Mutating an antibody against phosphoribosyl-ATP pyrophosphatase

An arginine on a helix of the target, phosphoribosyl-ATP pyrophosphatase from Chromohalobacter salexigens, met both chains of the starting antibody Fv. It formed a salt bridge with the light chain and a hydrogen bond with the heavy backbone. All structures here were modeled, so every effect on binding is a prediction, not a measurement.

Target: MSDTLAQLADVLAARRHADPESSYVAKLHAKGLNKILEKVGEEATETLLAAKDAEHGDDATRQAVVAETADLWFHSLVMLSHLDIDHQAVLDELARRFGVSGLDEKAARQSR

Starting antibody: VH: EVTLKESGPALVKPTQTLTLTCTFSGFSFRTSYYGIGWIRQPPGKALEWLANIWADDRKTYNPSLKNRLTISKDTSKNQVVLTMTNMDPVDTATYYCARTSIILIDVWGQGTMVTVSS VL: DIQMTQSPSSLSASVGDRVTITCLASEDIYPLPAWYQQKPGKAPKLLIYAAKYLQSGVPSRFSGSGSGTDYTLTISSLQPEDFATYYCQQDRSVPYTFGGGTKVEIK

In silico complex, binder last:
């Protein structure tokens, strides 16, 4: 099975070239960067609200946090695609920030 | 669990207007990339896509049927409604509602059979 | 409209056989085609999306491949429960169109 994040990034890149009438993703790209950024901001706000509800909540409120975080990640990937940025570049940046040579070696061996 | 259920008449006379309702549960229609669509299948024949409505109220129609179709939603009732005017015996089919997402149609209703005859 | 031509329209095979179903699009639809399984009296069920990715809960004997206009669904070892009609679909442009279907019969 493919990595879910890489799989999603692949599907989102392909959908960019679909007819805007046929695809939400194609429509976002056709409307332009400002619309995509609006969606990222909206999902970020919804994620914060869901997290606040989950502080003293139950399994349902925790699942809502998962759902809103997924929506935020989704639209962030659309933003990266619009700007011609591969999602791997973000992962590489996070890896660079870990910056410890022993941990970097161990992570590289495990991800092989 | 996501579920969708079609409701409407089993029998319609030629020239009448068909109204079908899709009642859904188990997901938020506020999620930007979800839509609800309608697909039909005449007995023994291939599937034909009819229309979609998206969470942002964008509507898409099969161009060959566009002047006969209207799709709308009532999110307070978790319902999507399709109307199709000027029904003809060739429109006899099973009508499905379905959820669409980035991976296309990921959940289907059970379908409802609509017969158009005198 | 993008036309989707499936072949064969029907086939018979034995349990354990490798089955290949093809779908030819009238225009480039890469990489968006989906594959559905429909059993008699039931709604279709998504098997493969984006030409090659397996939907959750679908057995690994199903696989999809292809690019451009030519796409293939493969069942590596046919099982009795795989008796069904299979449809390909494109969503690259409106109207979303389906292939005519391939009926798979188990001997």
């Amino acid at each position: 099975m493919s990595d879910t994040l890489a799989q999603l990034a692949d599907v989102l890149a392909a959908r960019r070239h679909a007819d805007p009438e046929s695809s939400y993703v194609a429509k976002l790209h056709a409307k332009g960067l400002n619309k995509i950024l609006e969606k990222v901001g909206e999902e970020a706000t919804e994620t914060l609200l869901a997290a606040k509800d989950a502080e003293h909540g139950d399994d349902a409120t925790r699942q809502a946090v998962v759902a809103e975080t997924a929506d935020l990640w989704f639209h962030s990937l659309v933003m990266l695609s619009h700007l011609d940025i591969d999602h791997q570049a973000v992962l590489d940046e996070l890896a660079r920030r870990f910056g410890v040579s022993g941990l970097d070696e161990k992570a590289a061996r495990q991800s092989r | 669990e996501v579920t969708l259920k079609e409701s409407g008449p089993a029998l319609v006379k030629p020239t009448q207007t068909l109204t079908l309702t899709c009642t859904f549960s188990g997901f938020s229609f506020r999620t930007s990339y979800y839509g609800i669509g309608w697909i039909r299948q005449p007995p023994g024949k291939a599937l034909e896509w009819l229309a979609n409505i998206w969470a942002d109220d964008r509507k898409t129609y099969n161009p060959s049927l566009k002047n006969r179709l209207t799709i709308s939603k009532d999110t307070s009732k978790n319902q999507v409604v399709l109307t199709m005017t000027n029904m003809d015996p060739v429109d006899t089919a099973t009508y499905y509602c379905a959820r669409t997402s980035i991976i296309l149609i990921d959940v289907w209703g059970q379908g409802t059979m609509v017969t158009v005859s005198s | 409209d993008i036309q989707m031509t499936q072949s064969p329209s029907s086939l018979s095979a034995s349990v354990g056989d490798r089955v290949t179903i093809t779908c030819l699009a009238s225009e480039d639809i890469y990489p968006l085609p989906a594959w559905y399984q429909q059993k008699p009296g039931k709604a279709p069920k998504l098997l493969i999306y984006a030409a090659k990715y397996l939907q959750s809960g679908v057995p690994s004997r199903f696989s999809g491949s292809g690019s451009g206009t030519d796409y293939t669904l493969t069942i590596s070892s046919l099982q009795p429960e795989d008796f069904a009609t299979y449809y390909c679909q494109q969503d690259r442009s409106v109207p979303y169109t389906f292939g005519g279907g391939t009926k798979v019969e188990i001997k």

Numbering is sequential along each chain and follows no antibody scheme. Antibody residues are marked heavy or light; the others, including that arginine, Arg15, belong to the target.

The first design, light Pro31Phe, replaced a CDR-L1 proline resting against Ala14. Predicted binding was about the same, and the parent sequence, the best so far, was kept. The phenylalanine found no stable contact, suggesting that this bit of packing mattered little.

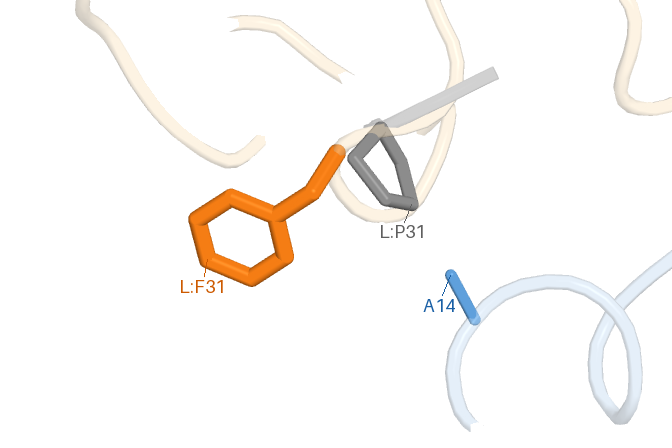
Light Pro31Phe beside Ala14, with the old side chain gray, the new one orange and the target blue. Only one of the repeated predictions is pictured each time, with dashes for its possible hydrogen bonds; some don't hold up in repeat predictions, and the text doesn't count them.

Heavy Ser32Glu + Thr60Val changed a CDR-H1 serine that touched Tyr24 and hydrogen-bonded to Lys39, and a CDR-H2 threonine lying against Glu21. Predicted affinity increased, and this became the parent sequence. The glutamate kept the Tyr24 contact and formed a salt bridge with Lys39, though near the like-charged Glu43, while the valine only grazed Glu21. Either mutation could have supplied the gain.

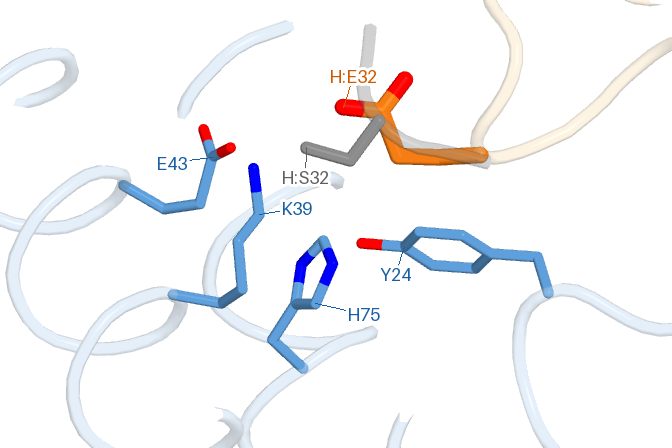
Heavy Ser32Glu with Tyr24, Lys39, Glu43 and His75.

Light Val94Tyr enlarged a CDR-L3 residue that now just brushed Ser22. The design ranked worse. The tyrosine's backbone hydrogen-bonded to Asp19, but heavy Tyr33 lost Asp71 and light Tyr30 lost His17. Although other contacts formed, the bulky ring may have shifted the antibody unfavorably.

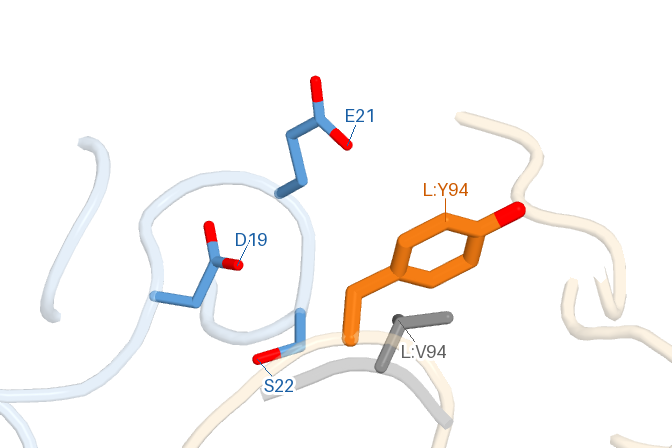
Light Val94Tyr with Asp19, Glu21 and Ser22.

Next came heavy Val60Lys + Ile102Phe with light Tyr30Gln + Ser93Tyr. Heavy Ile102, in CDR-H3, had packed against Val11 and bonded to Arg15 through its backbone, and light Tyr30 had leaned on His17. Heavy Val60 and light Ser93 had scarcely reached Glu21 and Asp19, respectively. The combination ranked far worse. The complex could not be modeled reliably, so no contact explained the loss.

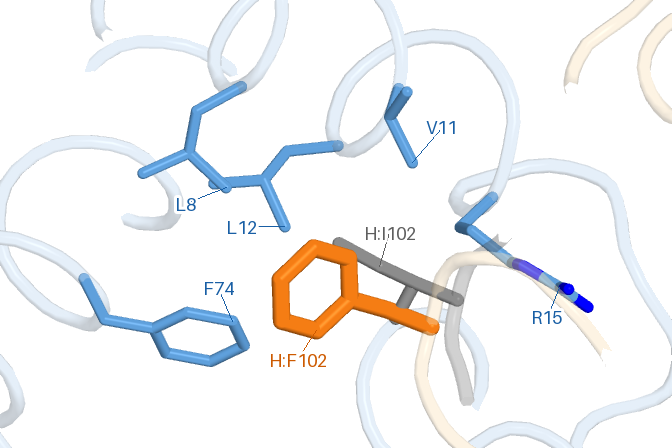
Heavy Ile102Phe with Val11, Leu12, Arg15 and Phe74.

Heavy Ile102Leu + Ile103Lys + Leu104Gly with light Val94Ile altered the same isoleucine on Val11, two neighbors grazing Arg15, and the valine near Ser22. Predicted binding was far stronger, and all four mutations were carried forward. Heavy Leu102 packed against Leu12 and Phe74 and kept its backbone bond, light Ile94 lay against Glu21 and Ser22, and heavy Lys103 and Gly104 stayed marginal. Better-fitting aliphatic side chains plausibly helped, though none was tested alone.

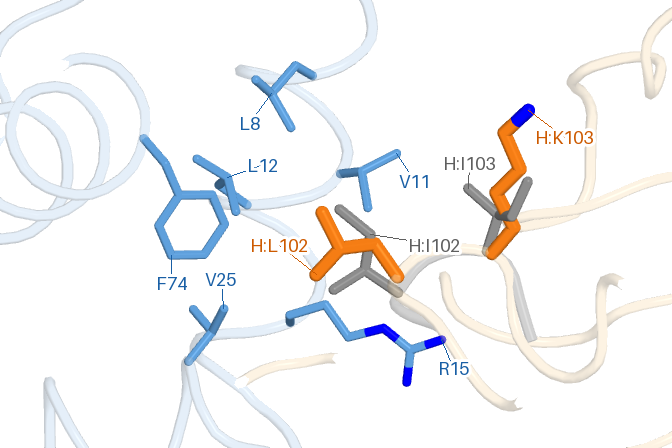
Heavy Ile102Leu + Ile103Lys with Val11, Leu12, Arg15 and Phe74.

Heavy Glu32Leu + light Ile94Pro replaced the glutamate on Tyr24 and Lys39 and the isoleucine on Glu21 and Ser22. Predicted affinity decreased. The leucine retained Tyr24 without the salt bridge, and the proline touched Asp19 and Ser22. Packing against Glu21 disappeared from both light position 94 and heavy Val60, one possible cause.

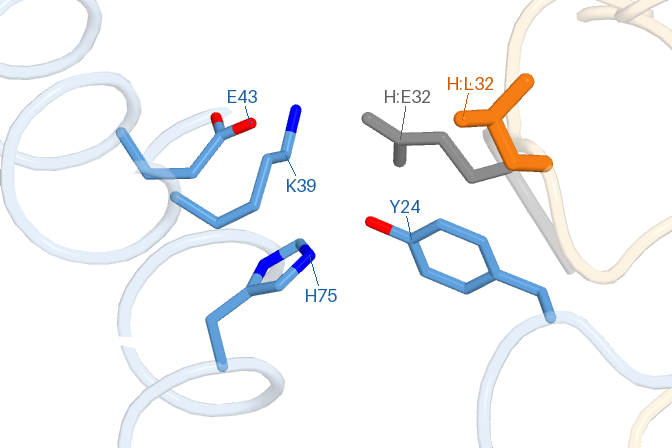
Heavy Glu32Leu with Tyr24, Lys39, Glu43 and His75.

Heavy Glu32Asp + Ser101Arg + Leu102Ile with light Ile94Trp changed, in order, the partner of Lys39, a serine at the fringe of Arg15, the leucine on Leu12 and Phe74, and the isoleucine on Glu21 and Ser22. This design ranked far worse and gave no trustworthy binding arrangement. Crowding by arginine or tryptophan was conceivable, but the cause remained unresolved.

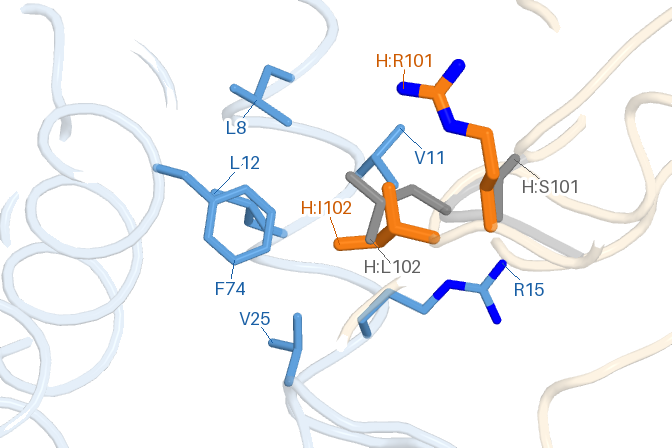
Heavy Ser101Arg + Leu102Ile with Val11, Leu12, Arg15 and Phe74.

Heavy Leu102Lys, on its own, replaced the leucine against Leu12 and Phe74. The antibody was predicted to bind far more weakly. The lysine kept the backbone bond and touched Val11, Arg15 and Phe74, but lost Leu12. Placing a positive charge among hydrophobic residues and beside an arginine was probably costly, however well the side chain fitted.

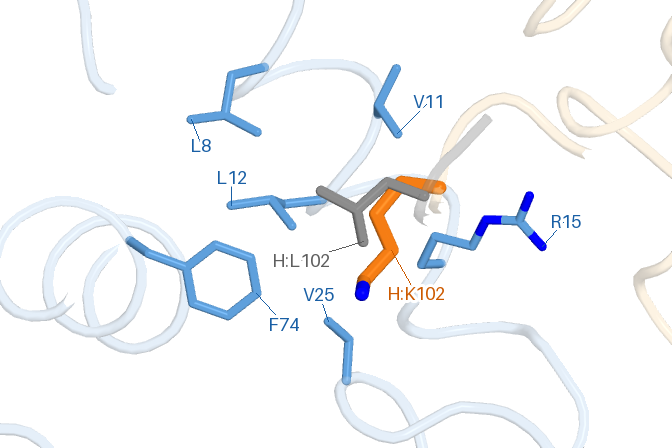
Heavy Leu102Lys with Val11, Leu12, Arg15 and Phe74.

Heavy Glu32Pro + light Tyr53Leu exchanged the glutamate on Tyr24 and Lys39 and a CDR-L2 tyrosine that lay on Gln7 and Asp10, hydrogen-bonding to the latter. Predicted binding was weaker. The proline kept only Tyr24, and the leucine only Gln7. Losing the tyrosine's hold on Asp10 may have hurt, as may proline's constraint on the backbone.

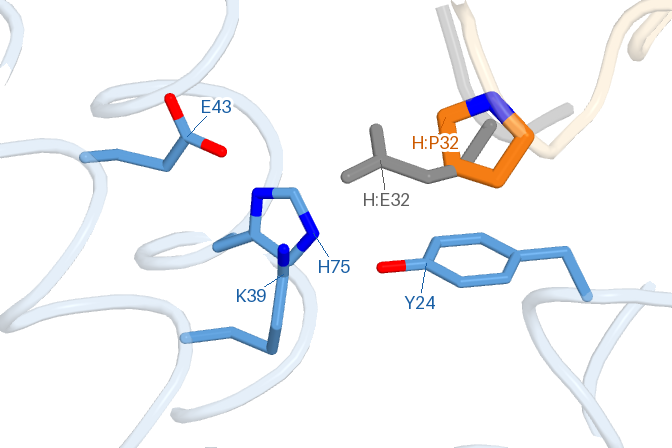
Heavy Glu32Pro with Tyr24, Lys39, Glu43 and His75.

Heavy Glu32Gly + Arg58Asn shortened that same glutamate and a CDR-H2 arginine that bonded to the Glu21 backbone near Lys27. The pair ranked worse. Both new residues only skimmed the target, and heavy Tyr33 came away from Tyr24. Lost contact apparently outweighed any relief of repulsion with Lys27.

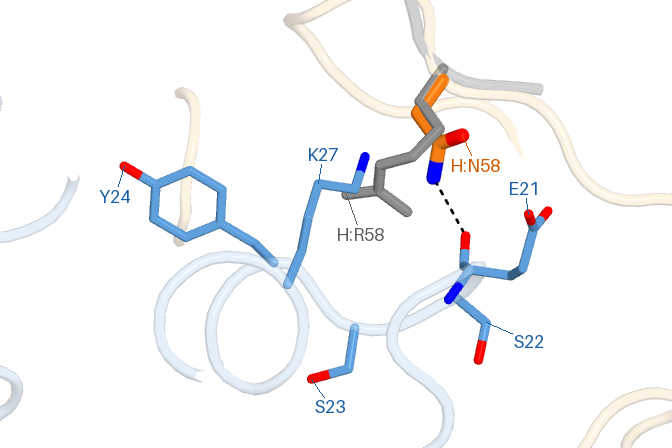
Heavy Arg58Asn with Glu21, Ser22, Tyr24 and Lys27.

Light Tyr96Trp swapped a CDR-L3 tyrosine that packed against Ser22 and hydrogen-bonded to its backbone. The design was predicted to bind more tightly and became the parent sequence. The tryptophan also hydrogen-bonded to Ser22, with no contacts changing elsewhere. Its indole may have offered better bonding geometry, but the contacts alone did not explain the gain.

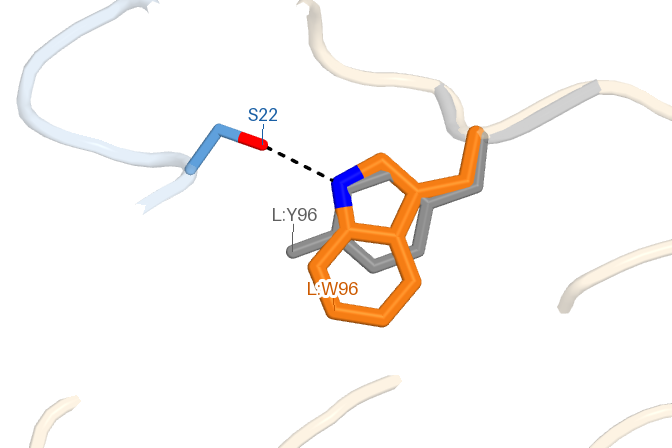
Light Tyr96Trp with Ser22.

Heavy Leu102Gln + Lys103Glu came with light Leu32Val + Arg92Leu. The heavy leucine had contacted Leu12 and Phe74, and the lysine had grazed Arg15. Light Leu32 had covered Ala14, Arg15 and Ala18, while light Arg92 had engaged His17 and Asp19. Predicted affinity decreased sharply. Backbone bonds to Arg15 and Asp19 survived, but the glutamine and valine lost their predecessors' packing, and light Leu92 traded His17 for Ala18. Reduced hydrophobic contact was a likely cause.

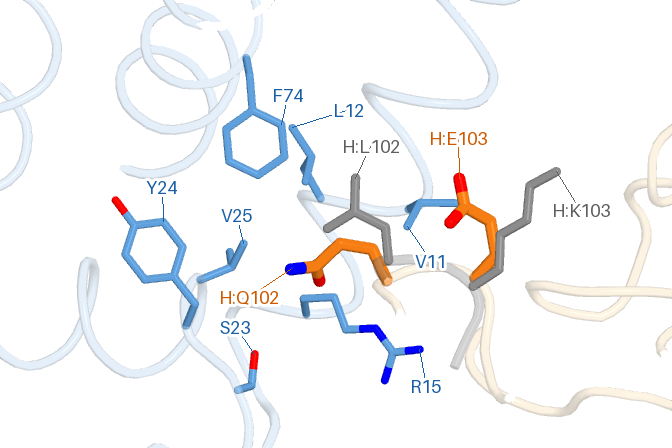
Heavy Leu102Gln + Lys103Glu with Leu12, Arg15, Tyr24 and Phe74.

Heavy Trp54Arg replaced a CDR-H2 ring resting on Ser22. It ranked worse. The arginine lay against Tyr24 instead, and heavy Asp56 lost its salt bridge to Lys27, although heavy Arg58 gained one to Glu21. The added charge may have disturbed the local pairing.

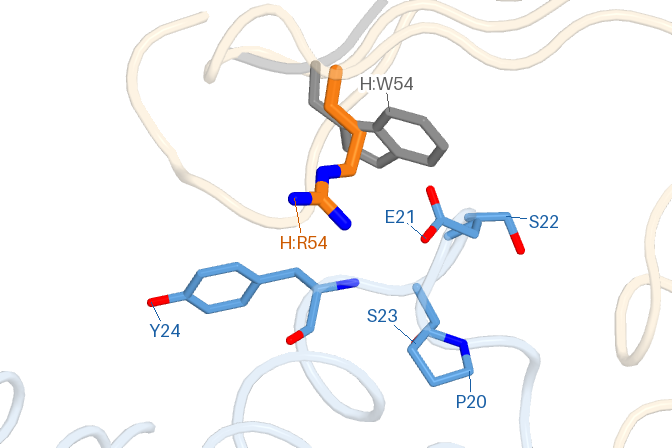
Heavy Trp54Arg with Glu21, Ser22 and Tyr24.

Heavy Glu32Leu then appeared alone, removing a glutamate that touched Tyr24 and paired with Lys39 but sat near Glu43 and Asp71. Predicted affinity was essentially unchanged, and the parent sequence stayed. The leucine kept just the Tyr24 contact, so repulsion from the nearby acids may have offset the salt bridge's value. This also pointed to light Ile94Pro as the likelier problem in the earlier pair, although the parent sequences differed.

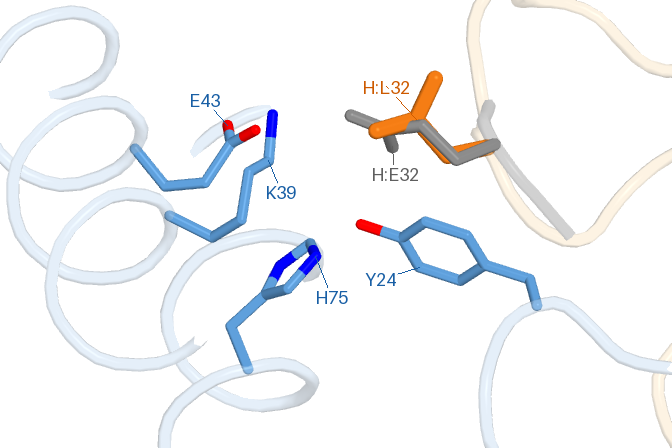
Heavy Glu32Leu with Tyr24, Lys39, Enzyme residue Glu43 and His75.

Light Pro31Leu revisited the proline on Ala14. It ranked about level and was not retained. The leucine hardly reached Ala14, suggesting, as phenylalanine had, a tolerant position.

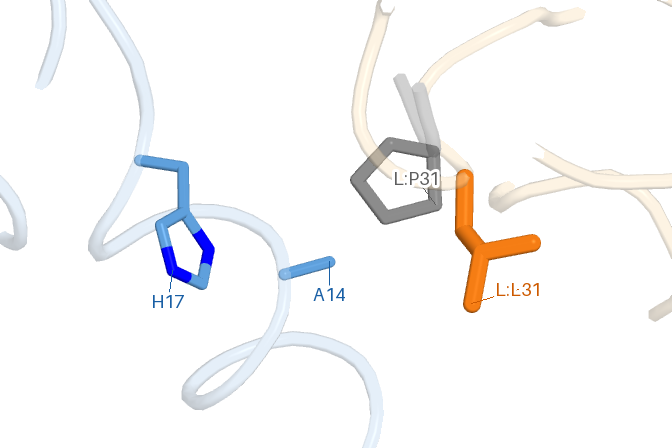
Light Pro31Leu with Ala14 and His17.

The best design overall carried heavy Ser32Glu + Thr60Val + Ile102Leu + Ile103Lys + Leu104Gly and light Val94Ile + Tyr96Trp. It ranked far better than the start, and its interface was modeled with confidence.

Final antibody: VH: EVTLKESGPALVKPTQTLTLTCTFSGFSFRTEYYGIGWIRQPPGKALEWLANIWADDRKVYNPSLKNRLTISKDTSKNQVVLTMTNMDPVDTATYYCARTSLKGIDVWGQGTMVTVSS VL: DIQMTQSPSSLSASVGDRVTITCLASEDIYPLPAWYQQKPGKAPKLLIYAAKYLQSGVPSRFSGSGSGTDYTLTISSLQPEDFATYYCQQDRSIPWTFGGGTKVEIK

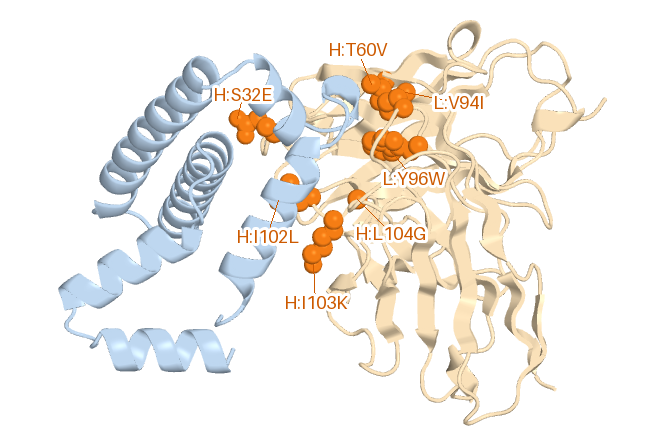
The whole final complex, with the target pale blue, the antibody pale orange and the side chains that differ from the start as orange spheres.

For this target, the predictions favored leucine at heavy 102 against Leu12 and Phe74, with its backbone and light Asp91 holding Arg15. Around Glu21 and Ser22 they favored tryptophans at heavy 54 and light 96 and, less certainly, a medium aliphatic residue such as isoleucine at light 94. Light Leu32, light Tyr53, light Arg92 and heavy Arg58 seemed worth keeping, though they were changed only in combinations. Heavy 32 accepted glutamate or leucine against Tyr24, and light 31 was permissive. The predictions argued against lysine at heavy 102, arginine at heavy 54 and a large aromatic ring at light 94, even where these made new contacts.